# Edits to a minibinder against a Roadblock/LAMTOR2 domain protein

The target, a bacterial Roadblock/LAMTOR2 domain-containing protein, has the sequence: MSFEEILQSIVDDCGGGCGAALMGLDGVAIATASPSVGIAADDPLEGDVTNAGIEFGRILVEMTKASDSLGTGPLREAVISLARVTLIFHGVDEELILALALRPDGNLGKARYLIRRNLPGIRAEL

The starting binder, a helical protein of 67 residues, has the sequence: SYEAELEAELRALEGNFSPREQIKLGYNLLQDYIRAMRRAGASPEEIRRVRRMARRMIREFRRKARQ

Predicted starting complex, target first:
């Protein structure tokens, strides 16, 4: 499967998926996916999580620096629950993250499982 | 060899695409080559060499994109 096909399966198979991206914190997305059923009218990101990845990327870098100062290792996952969207950022490797947006009532546990289940396949082709 | 072929394709991106496009296309080319190498029965060591070379070039593209 292509990176986009993997992301598509995650978005479509989790509960309440709004969009996903495999991207660098520099704003370069190498793959994106939006829901196959169509973008929800009330989705504040309009099916495109890359801008959220850029905006929150600076915060993720600071979290990594804090963990480095403590000696606690790289950031593995951040879950950010907002009024209109839940964001999941998962480290893929030292240069890339996987970003996933869910509805606020989306199935976070399933989404986290699907991301972790697919990380080895993504990493094997990077 | 796969390594030489991929290196040539990655270098061809530099003359034809913006640095941001080179990053995306570079990862896509690497994925295609890893898959082709696995189908052809390439050793893990050969795949690692190809990955290492490609990732090094993509990091160069990333540096140019940040200028």
């Amino acid at each position: 499967m292509s990176f986009e096909e993997i992301l598509q399966s995650i978005v479509d198979d989790c509960g309440g998926g709004c969009g996903a991206a495999l991207m660098g914190l520099d704003g370069v997305a190498i793959a994106t996916a939006s829901p196959s059923v169509g973008i929800a009218a009330d989705d504040p990101l309009e099916g495109d999580v890359t801008n959220a990845g850029i905006e929150f990327g600076r915060i993720l870098v600071e979290m990594t620096k804090a963990s480095d100062s403590l000696g606690t290792g790289p950031l593995r996952e951040a879950v950010i629950s907002l009024a209109r969207v839940t964001l999941i950022f998962h480290g893929v490797d030292e240069e890339l993250i996987l970003a996933l947006a869910l509805r606020p009532d989306g199935n976070l546990g399933k989404a986290r499982y699907l991301i972790r289940r697919n990380l080895p396949g993504i990493r094997a082709e990077l | 060899s796969y390594e030489a072929e991929l290196e040539a394709e990655l270098r061809a991106l530099e003359g034809n695409f913006s640095p941001r496009e080179q990053i995306k296309l570079g990862y896509n080319l690497l994925q295609d080559y890893i898959r082709a190498m696995r189908r052809a029965g390439a050793s893990p060591e050969e795949i690692r060499r190809v990955r290492r070379m490609a990732r090094r070039m993509i990091r160069e593209f990333r540096r140019k994109a940040r200028q």

The site on the target combines hydrophobic residues (Phe3, Val28, Ile30, Leu96 and the chain-ending Leu126) with acidic ones, including Asp26, Asp93, Glu95 and Glu125. The binder meets it with helices 2 and 3. Every structure and binding verdict here is a computed prediction, not a measurement.

Each design derives from the incumbent, the best design so far, and is compared with it. Edited residues belong to the binder, and the partners they touch belong to the target.

## 1. Positions 31 and 34

Helix 2 receives glycine in place of Gln31 and lysine in place of Ile34. Both original residues rest against the target's Glu125; Gln31 also touches Phe3 and hydrogen-bonds to Glu125 and the Met1 backbone. The pair is likely an improvement and is carried forward. Gly31 only grazes Glu125, while Lys34 hydrogen-bonds to the Ala124 and Leu126 backbones. The binder's Arg38 and Arg55 gain salt bridges to Glu125 and Glu94 respectively, and its Arg35 loses a bond to Met1. Lysine plausibly suits the carbonyls at the target's chain end, but neither edit is isolated.

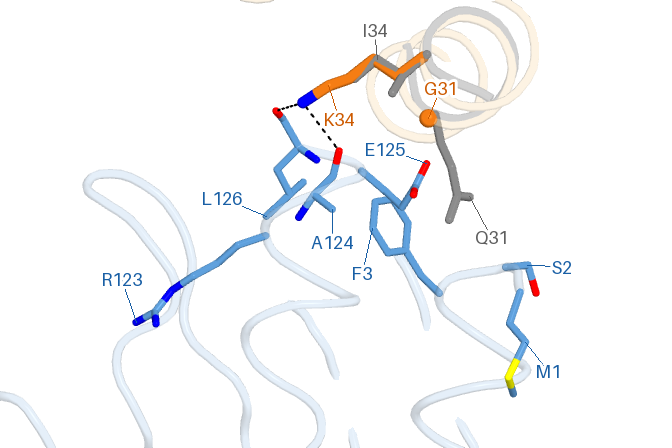
Lys34 and Gly31 near target Phe3, Ala124, Glu125 and Leu126, with old side chains gray, new ones orange and target residues blue. Throughout, dashed lines are the polar contacts of just the one model drawn; the text follows the consensus of the predictions, so the two can differ.

## 2. Positions 55 and 62

Helix 3 takes tyrosine in place of Arg55 and threonine in place of Arg62. Arg55 forms salt bridges with Asp93, Glu94 and Glu95, and Arg62 with Asp26 and Glu95. The change sharply decreases predicted affinity. No reliable binding pose emerges, perhaps because neutral side chains cannot balance this acidic patch.

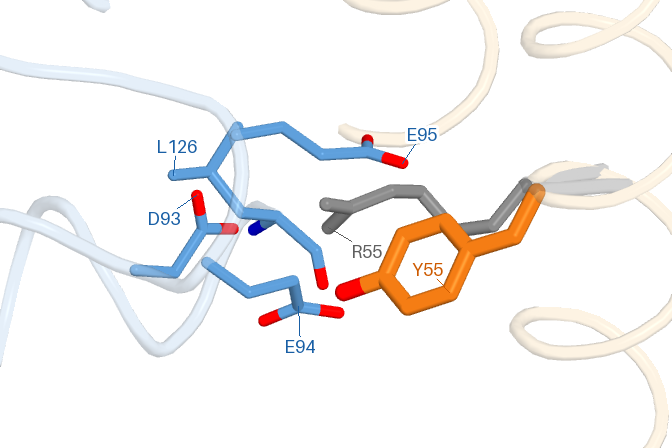
Tyrosine in place of Arg55, overlaid on the incumbent's pose near target Asp93, Glu94 and Glu95.

## 3. Positions 20 and 31

This design has glutamine in place of Arg20, which touches Val28 and hydrogen-bonds to the Gly27 backbone, and arginine in place of Gly31, which grazes Glu125. Binding probably persists about unchanged, and the incumbent stays. Gln20 keeps no stable contact, Arg31 lies against Glu125, and the binder's Arg55 loses its Glu94 bridge. Gains and losses may cancel.

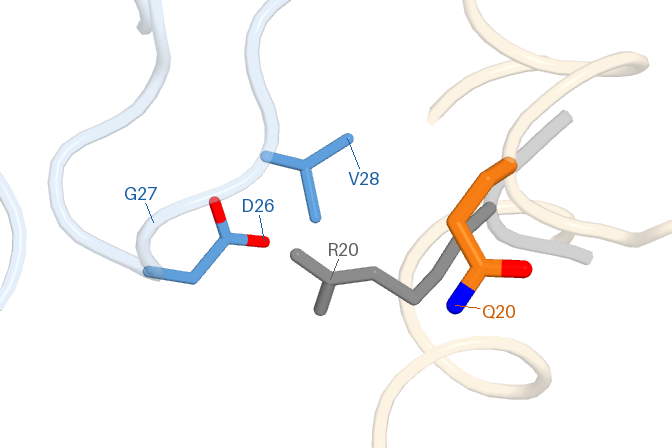
Glutamine in place of Arg20, near target Asp26, Gly27 and Val28.

## 4. Position 31

Asparagine stands in place of Gly31, which scarcely reaches Glu125. The edit is likely a severe setback, leaving the binder's placement uncertain. Asparagine's short polar side chain may fit poorly here; size alone is a weak explanation, since design 3 accommodates arginine.

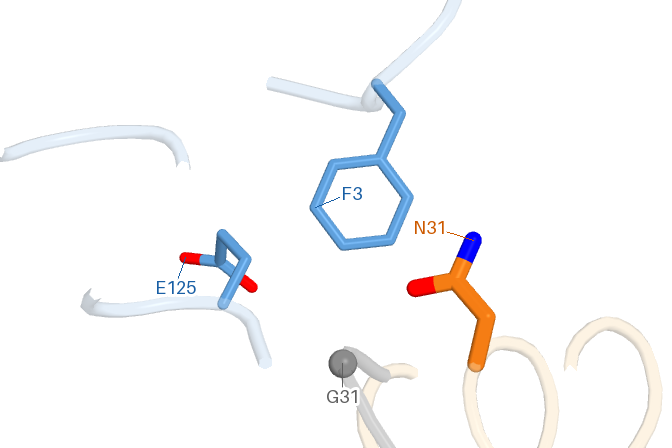
Asparagine in place of Gly31, near target Phe3 and Glu125.

## 5. Positions 24 and 27

Helix 2 carries glutamine in place of Lys24 and methionine in place of Tyr27. Both original residues touch Ile30, and Tyr27 also contacts Leu96 and Leu126 and hydrogen-bonds to Glu95. The change greatly lowers modelled affinity, and no dependable complex results. Losing a ring that spans hydrophobic and polar partners could be responsible, although the edits are not separated.

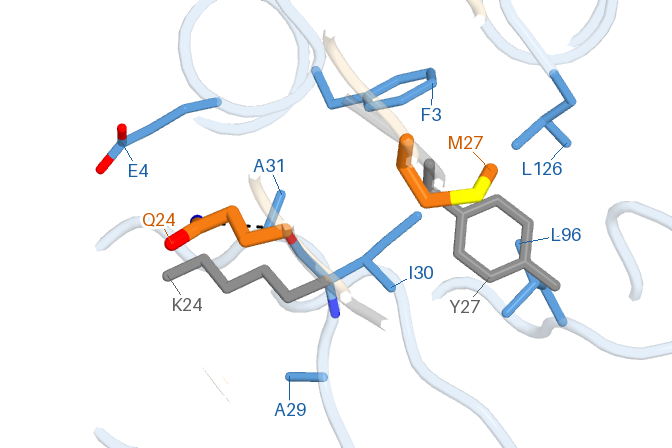
Met27 and Gln24 near target Ile30, Leu96 and Leu126.

## 6. Positions 34 and 51

Tryptophan appears in place of both Lys34 and, on helix 3, Arg51. Each original residue hydrogen-bonds to the Leu126 backbone, and Lys34 also to that of Ala124. For this variant, binding probably deteriorates markedly. Its pose is unresolved; bulky neutral rings presumably suit the target's chain end less well than flexible cations.

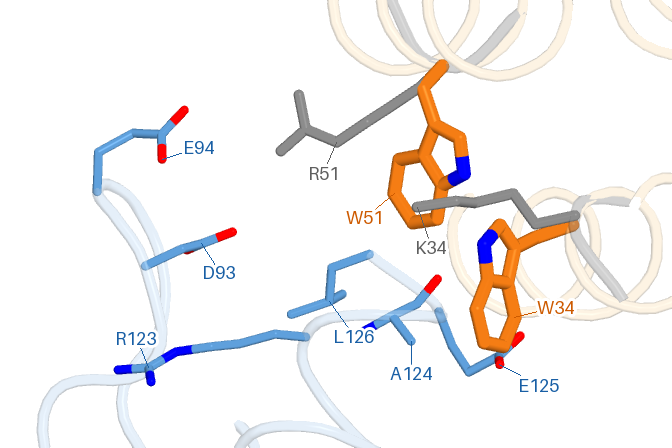
Trp34 and Trp51, overlaid on the incumbent's pose near target Ala124, Glu125 and Leu126.

## 7. Position 31

Alanine goes in place of Gly31, whose only contact is a glancing one with Glu125. The edit is likely an improvement and joins the incumbent. Ala31 nestles against Phe3 and Glu125, while the binder's Arg20 gains a bond to the Asp26 backbone and its Arg55 loses the Glu94 bridge. The methyl group may both fill a small gap and steady the helix.

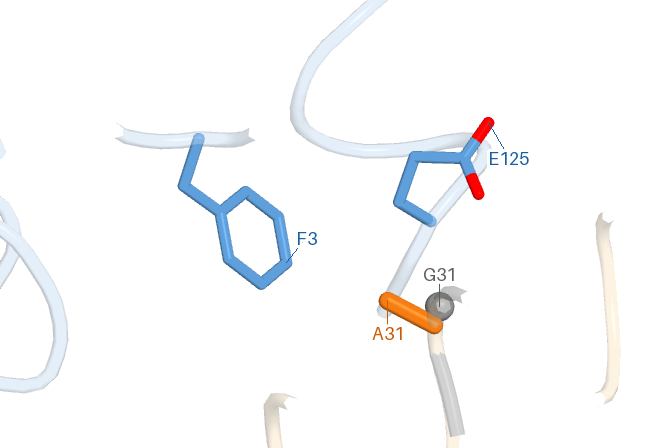
Alanine in place of Gly31, near target Phe3 and Glu125.

## 8. Position 38

Helix 2 takes phenylalanine in place of Arg38, a salt-bridge partner of Glu125. The change decreases the binder's predicted affinity. Phe38 finds no lasting contact, which suggests that the charge pairing is useful.

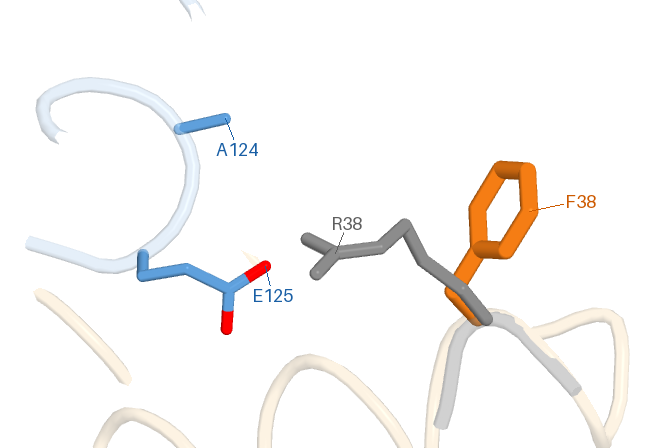
Phenylalanine in place of Arg38, near target Ala124 and Glu125.

## 9. Positions 27 and 55

The edits are lysine in place of Tyr27, which contacts Ile30, Glu95, Leu96 and Leu126, and glutamate in place of Arg55, which pairs with Asp93 and Glu95. Binding probably deteriorates greatly, and the binder cannot be placed with confidence. A charge among hydrophobic residues and an acid facing other acids are both plausible causes.

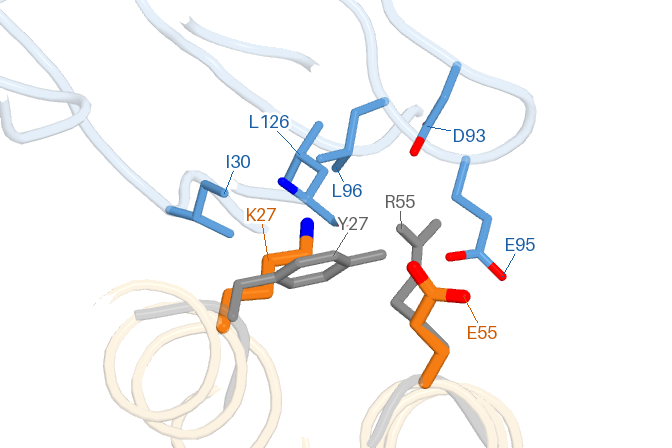
Lys27 and Glu55, overlaid on the incumbent's pose near target Ile30, Asp93, Glu95 and Leu96.

## 10. Positions 34 and 51

This design has aspartate in place of Lys34 and tyrosine in place of Arg51, residues that between them hydrogen-bond to the Ala124 and Leu126 backbones. The pair is likely a major setback, with no trustworthy pose. Aspartate cannot donate lysine's hydrogen bonds and may be repelled by the acidic chain end, though tyrosine could also contribute.

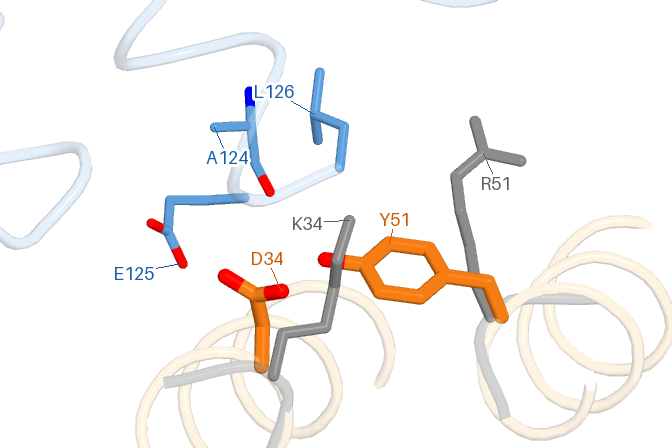
Asp34 and Tyr51, overlaid on the incumbent's pose near target Ala124, Glu125 and Leu126.

## 11. Positions 24 and 62

The binder receives methionine in place of Lys24, which leans on Ile30, and asparagine in place of Arg62, which pairs with Asp26. The change strongly reduces computed affinity and leaves the binding geometry uncertain. Short, neutral asparagine cannot sustain a salt bridge, a possible explanation, but methionine's share is unknown.

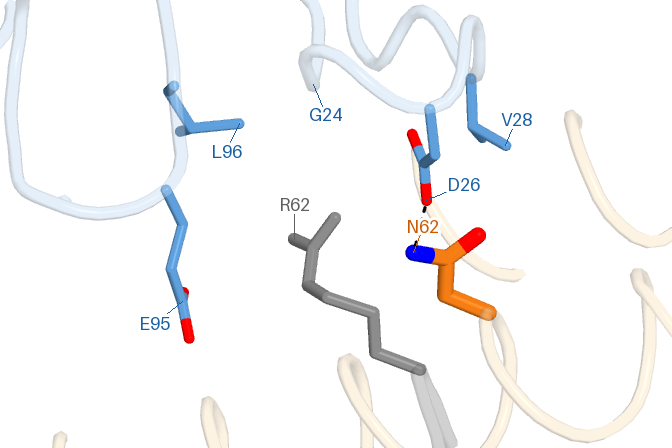
Asparagine in place of Arg62, near target Asp26 and Glu95.

## 12. Position 28

Helix 2 carries histidine in place of Asn28, which hydrogen-bonds to the target's Ile30 backbone. Binding probably improves, and this design becomes the incumbent. His28 makes the same bond, so the contacts do not explain the gain.

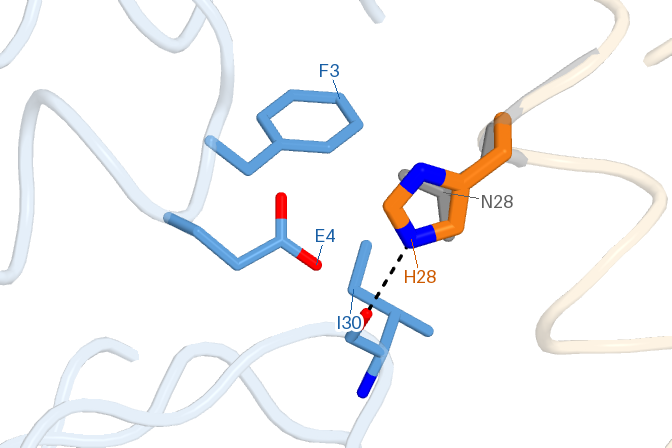
Histidine in place of Asn28, near target Phe3, Glu4 and Ile30.

## 13. Positions 31 and 38

The edits are glycine in place of Ala31, which touches Phe3 and Glu125, and glutamine in place of Arg38, which engages Glu125 and the Ala124 backbone. Together they are likely a large setback. Gly31 hardly meets Glu125, and Gln38 has no persistent partner. Designs 7 and 8 suggest that both losses matter.

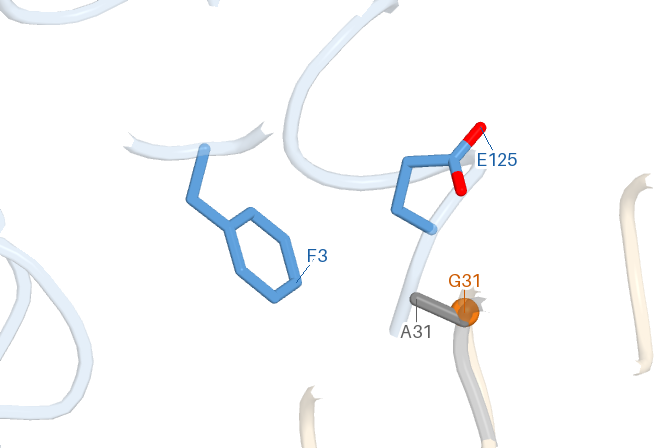
Glycine in place of Ala31, near target Phe3 and Glu125.

## 14. Positions 24 and 62

Methionine stands in place of Lys24, which touches Ile30, and tyrosine in place of Arg62, which pairs with Asp26. The change substantially decreases expected affinity. Met24 retains the Ile30 contact, whereas Tyr62 rests on Asp26 without a salt bridge. The lost charge at position 62 is a reasonable suspect, but Met24 again confounds the comparison.

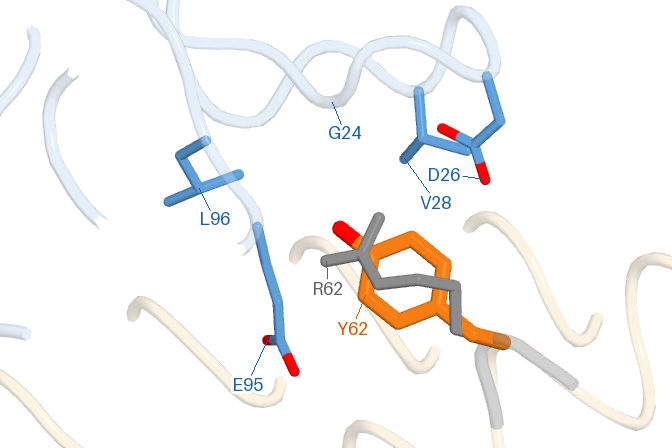
Tyrosine in place of Arg62, near target Asp26 and Glu95.

## 15. Position 5

Helix 1 takes alanine in place of Glu5, which has no regular contact with the target. Binding probably improves, and the edit is kept. Ala5 likewise lies off the interface, so contacts offer no explanation; a steadier helix or less repulsion from the acidic target is conceivable.

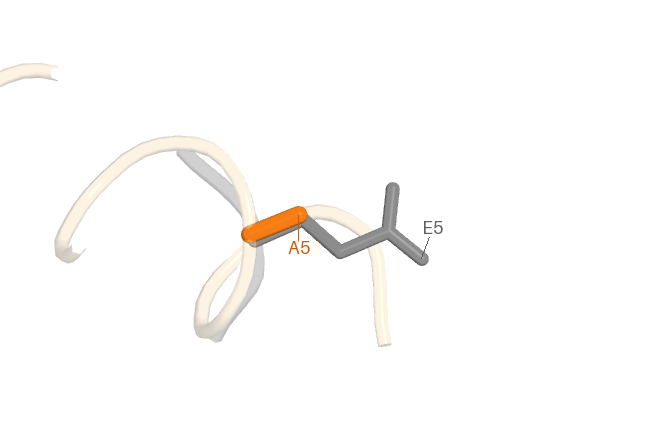
Alanine in place of Glu5, with no target residue close enough to draw.

## 16. Position 24

Isoleucine goes in place of Lys24, which lies against Ile30. The edit is likely a wash, and the incumbent stands. Ile24 reaches Val28 as well as Ile30, but the wider hydrophobic contact apparently brings no net benefit.

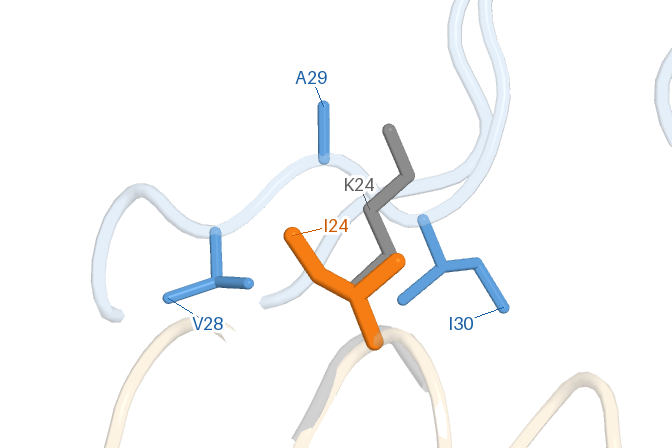
Isoleucine in place of Lys24, near target Val28, Ala29 and Ile30.

## 17. Position 24

Glutamate appears in place of Lys24, again at the Ile30 contact. The change lowers the binder's predicted affinity. Glu24 only brushes Val28, Ala29 and Ile30, although the binder's His28 now touches Phe3. A carboxylate probably suits this hydrophobic stretch of an acidic target poorly.

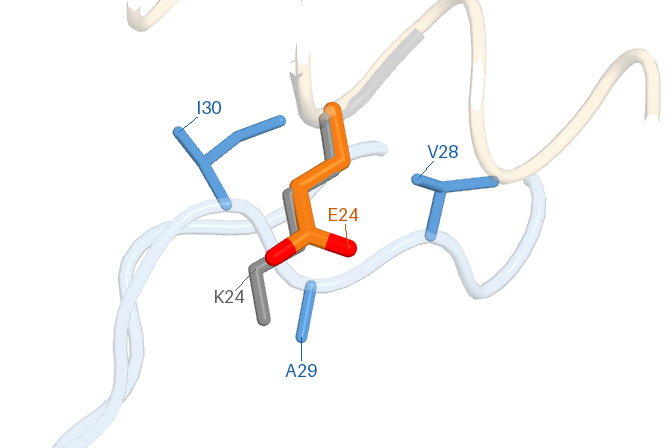
Glutamate in place of Lys24, near target Val28, Ala29 and Ile30.

## 18. Positions 24 and 25

Helix 2 receives isoleucine in place of Lys24, which touches Ile30, and arginine in place of Leu25, which has no stable partner. Binding probably improves, and both edits are kept. Ile24 contacts Val28 and Ile30, while Arg25 makes no sustained contact. Comparison with design 16 points to Arg25, at least alongside Ile24. The contacts do not show why, but it may restore the positive charge lost with lysine.

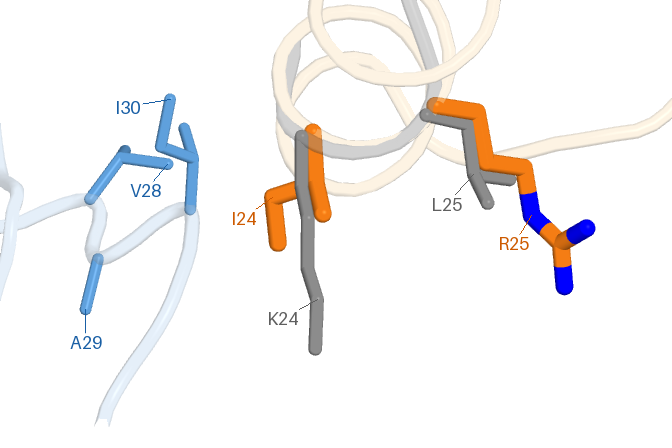
Ile24 and Arg25, with target Val28, Ala29 and Ile30.

## What the target asks of a binder

Design 18 is the best overall, with the sequence: SYEAALEAELRALEGNFSPREQIIRGYHLLADYKRAMRRAGASPEEIRRVRRMARRMIREFRRKARQ

It differs from the start by Ala5, Ile24, Arg25, His28, Ala31 and Lys34. It is predicted to bind far better, through a confidently modelled interface.

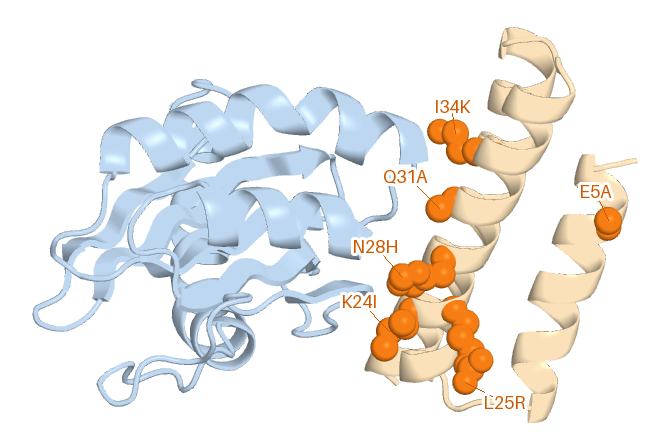
The final complex, with the target pale blue, the binder pale orange and side chains that differ from the start as orange spheres.

The predictions favor a hydrophobic center on helix 2. The binder's Ile23 covers the target's Val28, and its Tyr27 spans Ile30, Leu96 and Leu126 while bonding to Glu95. Position 24 accepts lysine or isoleucine, histidine is preferred to asparagine at 28, and alanine is the best-supported choice at 31, against the target's Phe3 and Glu125.

Around that center they favor long cationic side chains. The binder's Lys34, Arg35, Arg38 and Arg51 engage the target's chain end, its Arg55, Arg59 and Arg62 meet the patch formed by Asp26, Asp93 and Glu95, and its Arg20 reaches the Gly27 backbone. Off the interface, Ala5 and Arg25 appear helpful.

The predictions disfavor glutamate at binder position 24, asparagine or glycine at 31, and phenylalanine at 38. They also argue against replacing Tyr27, Lys34, Arg51, Arg55 or Arg62, although that evidence comes entirely from paired edits.